# Side-chain replacements in a minibinder against a STAS/SEC14 domain protein

Target, a STAS/SEC14 domain-containing protein from Hymenobacteraceae: MERNELKKVNGDLFFEAQRKGANSYIFANWIGIQSLEAIMLGANLVLSMLRKEPCMAILNSNKELIGPWDEGALYLGNKWVMEANALGVIHFAHVLAPGVYGQRSFEKFFRLAQPYLQIEVFETDAEAEAWLLS

Starting binder, 89 residues: VKITIKEYDSGKVILAKELDKDEAAEEIYDEVKAYADENGLEFEILMAVNKDTGKIVLSVFDPKTNKQILNVIVEGAKAEDLDLPALAN

This is the structural model for those sequences.
């Protein structure tokens, strides 16, 4: 069961990715304020996991995300999503950030990513998981 | 503790060295700073930890361009054994 953490050098966790449900999905959890480089690193970590062992689904949780991530949304939607889909990702369950700015950043990603992935939006990790396991 | 410092784009090994775990963070910072200074770059460091294997990779990037510059592979240490404040300076 592969689990990876990304931290700032001060020890603050800002991203984690873990295979769950016997590799039925990758749980990707974004914590706090996210710079573009943090998003690029986390997204590329998920791609490296997919290259090691394919997985059809991602649970992408912004429940602990703070603030906007507009540049990251454009990077994910213009570059990352096509590679993730080429590596076998089909289902993308997104758990909304609590703040409006993070939700608006997601809308930018969503519009770009829609052609490549089946994307559904949820308020909780539990609801998202239920959808991925159905 | 074994550290391996590689250029991100080329994969060229800049340094491969065994150190006491108490000295690893300072040596990493000094080498990364020397590399950045020689190339006219600023840098920030993010840490990747594989919780299954304990493998640590420090991703060094230029905050002005968001490009990765170096990877530092750390073997034989835990994240808590590194002096992270030294790496932030």
């Amino acid at each position: 069961m592969e689990r990876n953490e990304l931290k700032k050098v001060n020890g603050d966790l800002f991203f984690e990715a873990q295979r769950k449900g016997a590799n039925s999905y990758i749980f990707a959890n974004w914590i706090g304020i996210q710079s573009l480089e943090a998003i690029m690193l986390g997204a590329n970590l998920v791609l490296s996991m997919l290259r090691k062992e394919p997985c059809m689904a991602i649970l992408n949780s912004n429940k602990e995300l703070i603030g906007p991530w507009d540049e990251g949304a454009l990077y994910l939607g213009n570059k990352w999503v096509m590679e993730a889909n080429a590596l076998g990702v089909i289902h993308f369950a997104h758990v909304l950030a609590p703040g409006v700015y993070g939700q608006r950043s997601f809308e930018k990603f969503f519009r770009l990513a829609q052609p490549y992935l089946q994307i559904e939006v949820f308020e909780t990790d539990a609801e998202a998981e239920a959808w991925l396991l159905s | 503790v074994k550290i391996t410092i590689k250029e991100y784009d080329s994969g060229k090994v800049i340094l491969a060295k065994e150190l006491d775990k108490d000295e690893a963070a300072e040596e990493i910072y000094d080498e990364v700073k020397a590399y950045a200074d020689e190339n006219g770059l600023e840098f920030e460091i993010l840490m990747a930890v594989n919780k299954d294997t304990g493998k640590i990779v420090l991703s060094v990037f230029d905050p002005k361009t968001n490009k990765q510059i170096l990877n530092v592979i750390v073997e034989g240490a835990k994240a808590e054994d590194l002096d992270l404040p030294a790496l932030a300076n």

The site combines the target's N-terminal strand and flanking loops, F14, and a helical surface around L36, E37 and L41. The binder's third strand and the following loop pair with the target strand through backbone hydrogen bonds, while its fourth and fifth strands face the helix.

All structures and binding outcomes here are computed estimates, not measurements. Each design is built on and compared with the best one so far, called the template.

## N66H

Binder N66, on the fifth strand, rests against target L36. With N66H installed, the binder is predicted to be far superior. H66 keeps the L36 contact and also meets target E37, forming a hydrogen bond. The larger ring probably brings a donor within reach of the carboxylate. This design becomes the template.

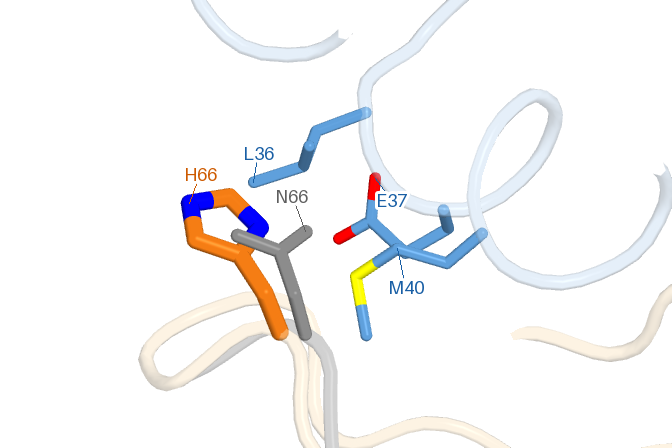
N66H beside target L36, E37 and M40, with the old side chain gray, the new one orange and target residues blue. Only one of the repeated predictions is pictured each time, with dashes for its possible hydrogen bonds; the text follows the consensus of the predictions, so the two can differ.

## A77I + P85S

Binder A77 and P85 lie in loops, and neither has a lasting target contact. Against the template, this variant wins on predicted affinity. S85 now touches target N10, while I77 stays off the interface. Removing proline may let the loop settle against the target, although neither replacement is tested alone. Both are carried forward.

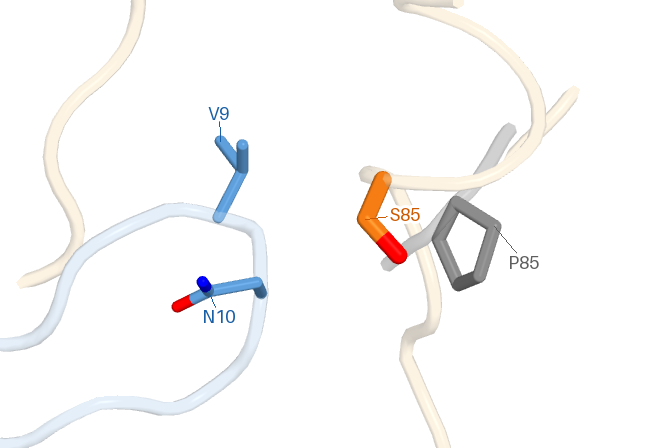
P85S with target V9 and N10.

## H66N + S85P

These replacements restore two starting residues, removing binder H66 from target L36 and E37 and binder S85 from target N10. The variant is likely to bind far less avidly than the template. The model cannot place it reliably, which suggests that the retained I77 does not secure the interface by itself. The template is unchanged.

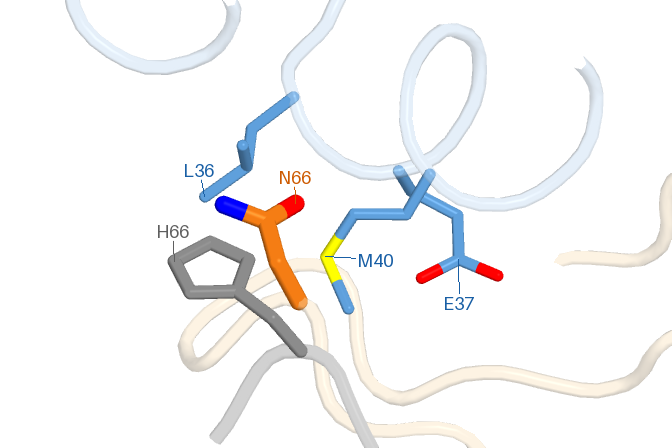
H66N with target L36, E37 and M40.

## L46I + A79G

Binder L46, on the third strand, lies against target F14, E37 and L41; loop residue A79 makes no persistent contact. This binder should bind much less avidly than the template. I46 retains F14 and L41 but loses E37, and the template's salt bridge between binder K51 and target E5 disappears. Isoleucine's branching near the backbone may shift the strand, or glycine may loosen the loop. Neither is kept.

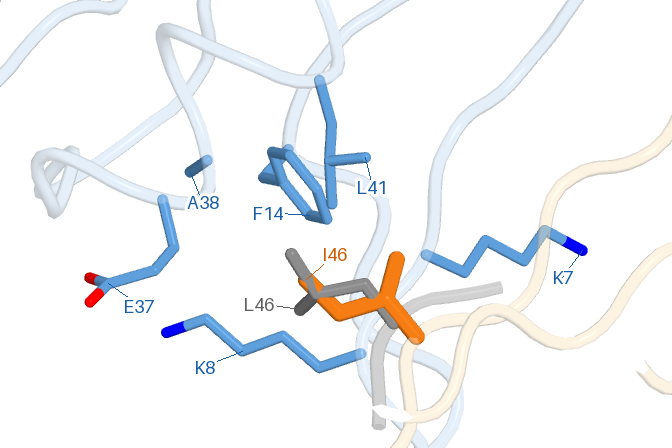
L46I with target F14, E37, L41 and their neighbors.

## N50T + D52E + F61H

Binder N50 grazes target R3 and N4, D52 hydrogen-bonds to the R3 backbone, and F61 covers target E37 and L41. Predicted binding goes down sharply, and no dependable binding geometry emerges. A longer acid at 52 could miss the backbone, and histidine offers L41 a less hydrophobic partner, but the three effects cannot be separated. The template stands.

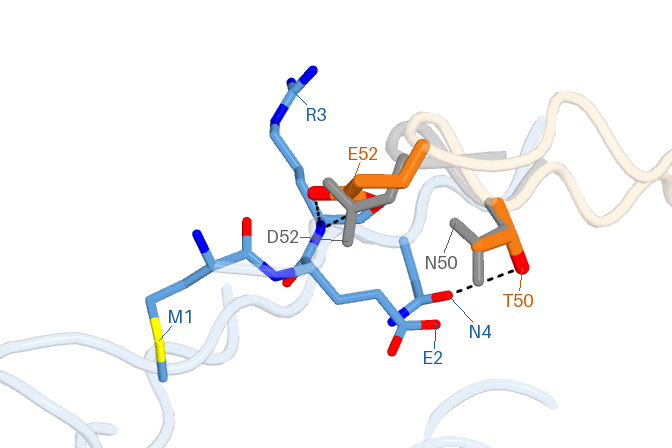
D52E and N50T with target M1, E2, R3 and N4.

## Y29K + L41Y + E44K

Binder Y29, in the first helix, and binder L41, in a loop, have no stable contact with the target. Binder E44, on the third strand, sits near the like charge of target E37. The predicted outcome relative to the template is a gain. K44 forms a salt bridge with E37 and a hydrogen bond with target S35, while K29 and Y41 remain outside the interface. Turning repulsion into attraction is the likeliest explanation, though E44K is not tested alone. All three enter the template.

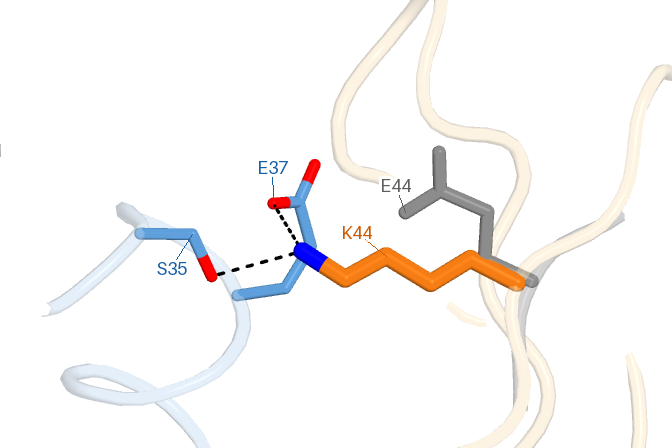
E44K with target S35 and E37.

## I45T + L46F + F61Q

Binder I45 contacts target V9, L46 contacts target F14, E37 and L41, and F61 shares the last two. With these replacements installed, the binder is expected to be far inferior. Its position on the target is uncertain. Threonine and glutamine reduce the nonpolar surface, and phenylalanine may crowd the space that leucine fills. The design is set aside.

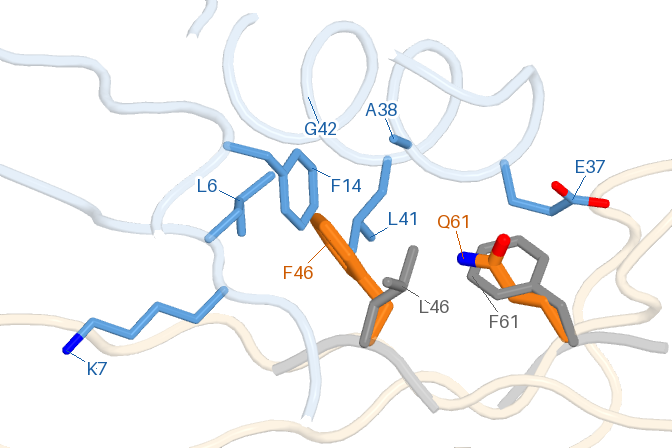
L46F and F61Q near target F14, E37 and L41, with the variant overlaid on the template's pose.

## K44P + L46K + V49K

Binder K44 bonds to target S35 and E37, L46 sits against target F14 and L41, and the V49 backbone pairs with target E5. Against the template, the variant loses heavily on predicted affinity and has no well-defined placement. Proline cannot form the salt bridge and may distort the strand, while lysine at 46 would put a charge against hydrophobic residues. None of the three is retained.

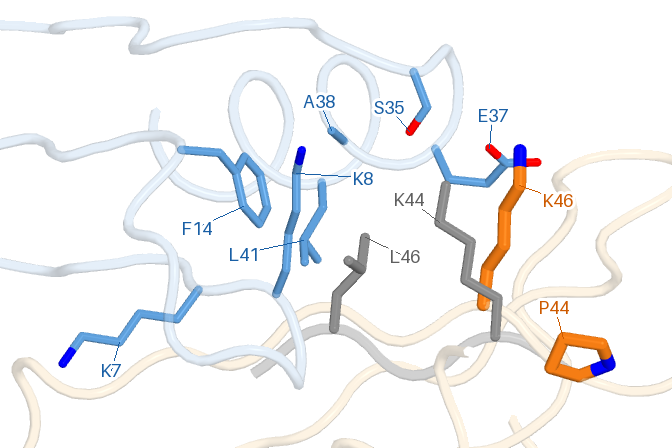
L46K and K44P near target F14, S35, E37 and L41, with the variant superimposed on the template's pose.

## L46M + N50L + L87F

Binder L46 meets target F14, E37 and L41, N50 lightly touches target E2, R3 and N4, and loop residue L87 leans on target V9. The variant is likely to bind much less avidly than the template.

M46 trades E37 for target A38, L50 only brushes N4, and F87 scarcely reaches V9. Binder K51 loses its backbone hydrogen bond to R3 and its packing against R3 and E5, and now sits near the like charge of R3. The end of the strand pairing appears to slip, though the replacement responsible is unclear. The template remains in place.

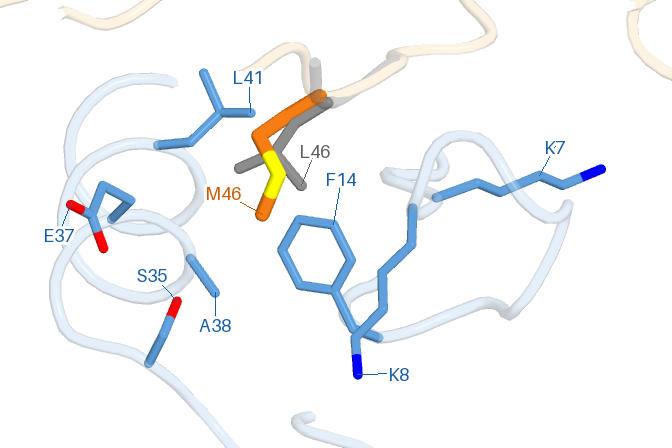
L46M with target F14, E37, A38 and L41.

## N50K

Binder N50, at the end of the third strand, has only glancing contact with target E2, R3 and N4. The binder with N50K should bind far less avidly than the template. K50 still grazes R3 and N4, but binder D52 loses its hydrogen bond to the R3 backbone. Asparagine may shape the turn that positions K51 and D52, a role that would also fit the losses in the designs carrying T50 and L50. N50 stays.

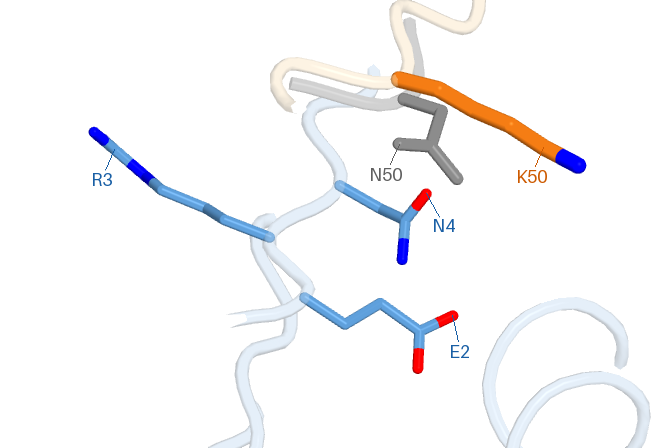
N50K with target E2, R3 and N4.

## D52R + F61R + D62N

Binder D52 touches target E2 and bonds to the R3 backbone. On the fourth strand, F61 covers target E37 and L41, and D62 just reaches E37. Modelled binding drops steeply, and the complex cannot be placed with confidence. Arginine might seem suited to E2 and E37, but it cannot replace aspartate as a hydrogen-bond acceptor and is probably a poor partner for L41. The template is kept.

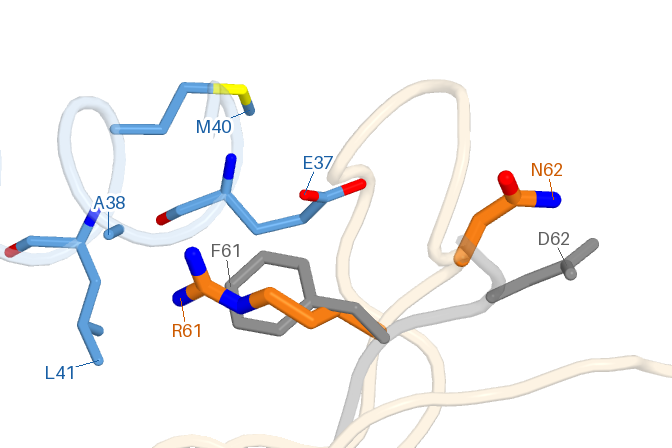
F61R and D62N near target E37, M40 and L41, with the variant laid over the template's pose.

## P63Y

Binder P63, in the loop after the fourth strand, makes marginal contact with target E37. The computed outcome relative to the template is a loss. Y63 touches E37 just as lightly, so the contacts do not explain the result. Proline may stiffen the loop leading to H66, and it is retained.

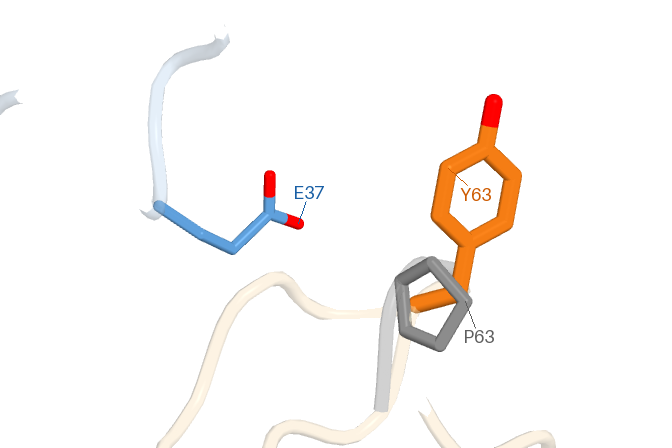
P63Y with target E37.

## M47A + D62P + P63N

Binder M47 pairs with the backbone of target K7 and also lies against that residue; D62 and P63 skim target E37. With these replacements installed, the binder is predicted to be much inferior. A47 keeps the backbone bond but loses the packing, and P62 and N63 leave the target.

Binder S85 gains a backbone bond with target V9, but the K44–S35 hydrogen bond, K51–E5 salt bridge and L87–V9 contact (binder residue first in each) all disappear. Such scattered changes suggest that the whole binder shifts. The design is not carried forward.

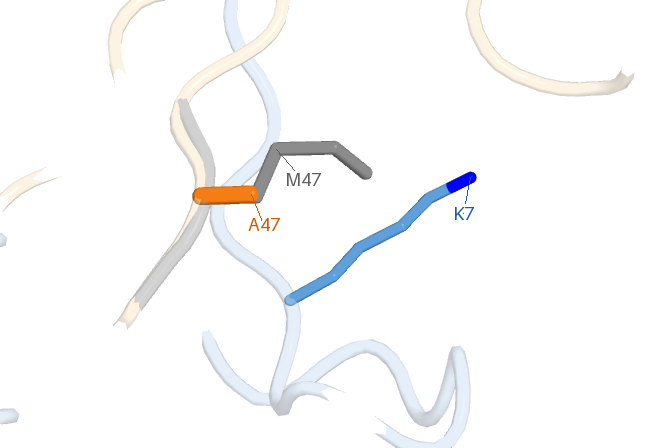
M47A with target K7.

## K51G + H66K

Binder K51 pairs with the backbone of target R3, lies across R3 and E5, and forms a salt bridge with E5. Binder H66 engages target L36 and E37. Against the template, this variant loses by a wide margin on predicted affinity, with no reliable docking arrangement. Glycine removes the side chain that reaches E5, and flexible lysine may not reproduce histidine's fit despite a charge complementary to E37. Both replacements are dropped.

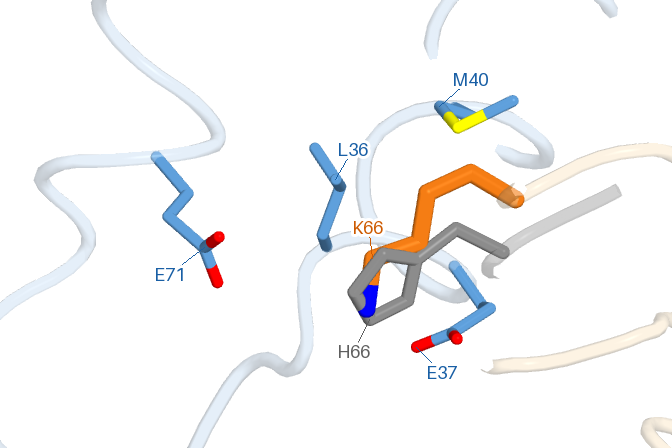
H66K with target L36, E37, M40 and E71.

## H66N

Binder H66 contacts target L36 and E37 and hydrogen-bonds to the latter. The H66N variant is likely to bind far less avidly than the template. N66 touches both residues but makes no hydrogen bond. This single replacement suggests that the histidine's bond matters even with K44 also engaging E37. H66 stays.

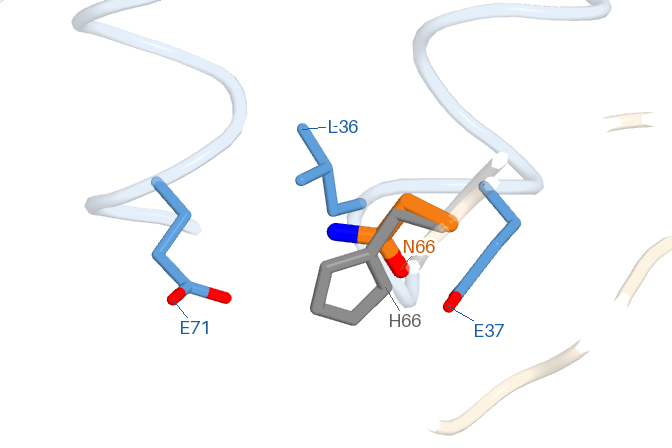
H66N with target L36, E37 and E71.

## L46N + D52M + S85F

Binder L46 sits against target F14, E37 and L41, D52 engages target E2 and R3, and S85 now only brushes target V9. This binder should bind much less avidly than the template, and the model finds no convincing position for it. Asparagine puts a polar group on a hydrophobic patch and methionine gives up aspartate's hydrogen bond; either could contribute. The template is unchanged.

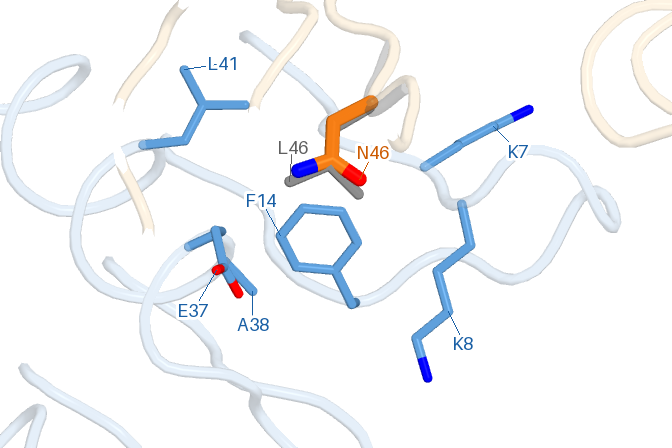
L46N near target F14, E37 and L41, with the variant aligned to the template's pose.

## The final design

The best design carries Y29K + L41Y + E44K + N66H + A77I + P85S. It has a confidently modelled interface and is predicted to bind far better than the starting binder.

Final sequence: VKITIKEYDSGKVILAKELDKDEAAEEIKDEVKAYADENGYEFKILMAVNKDTGKIVLSVFDPKTHKQILNVIVEGIKAEDLDLSALAN

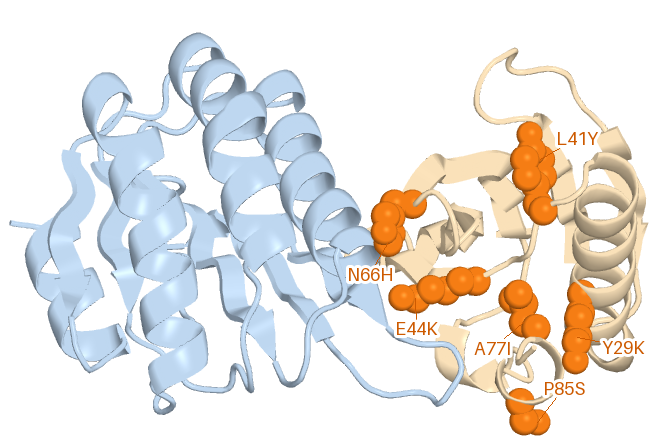
The final complex, with the target pale blue, the binder pale orange and side chains that differ from the start shown as orange spheres.

## What this target wants from a binder

At target E37, the predictions favor complementary polar partners: histidine at binder position 66, which is supported by single replacements in both directions, and lysine rather than an acid at 44.

On the adjacent hydrophobic patch, they favor binder L46 against target F14 and L41, with F61 and S59 also meeting L41. Every design that changes 46 or 61 is predicted to bind much worse, although each carries other replacements too. Binder I45, L84 and L87 supply nonpolar cover for target V9.

Along the target's N-terminal strand, the predictions favor intact backbone pairing through binder M47, V49 and K51, a positive side chain at 51 for target E5, and the short polar residues N50 and D52 at the turn. They argue against charged or polar groups on the hydrophobic patch, and against treating light contact as freedom to substitute: replacing either N50 or P63 alone lowers predicted binding.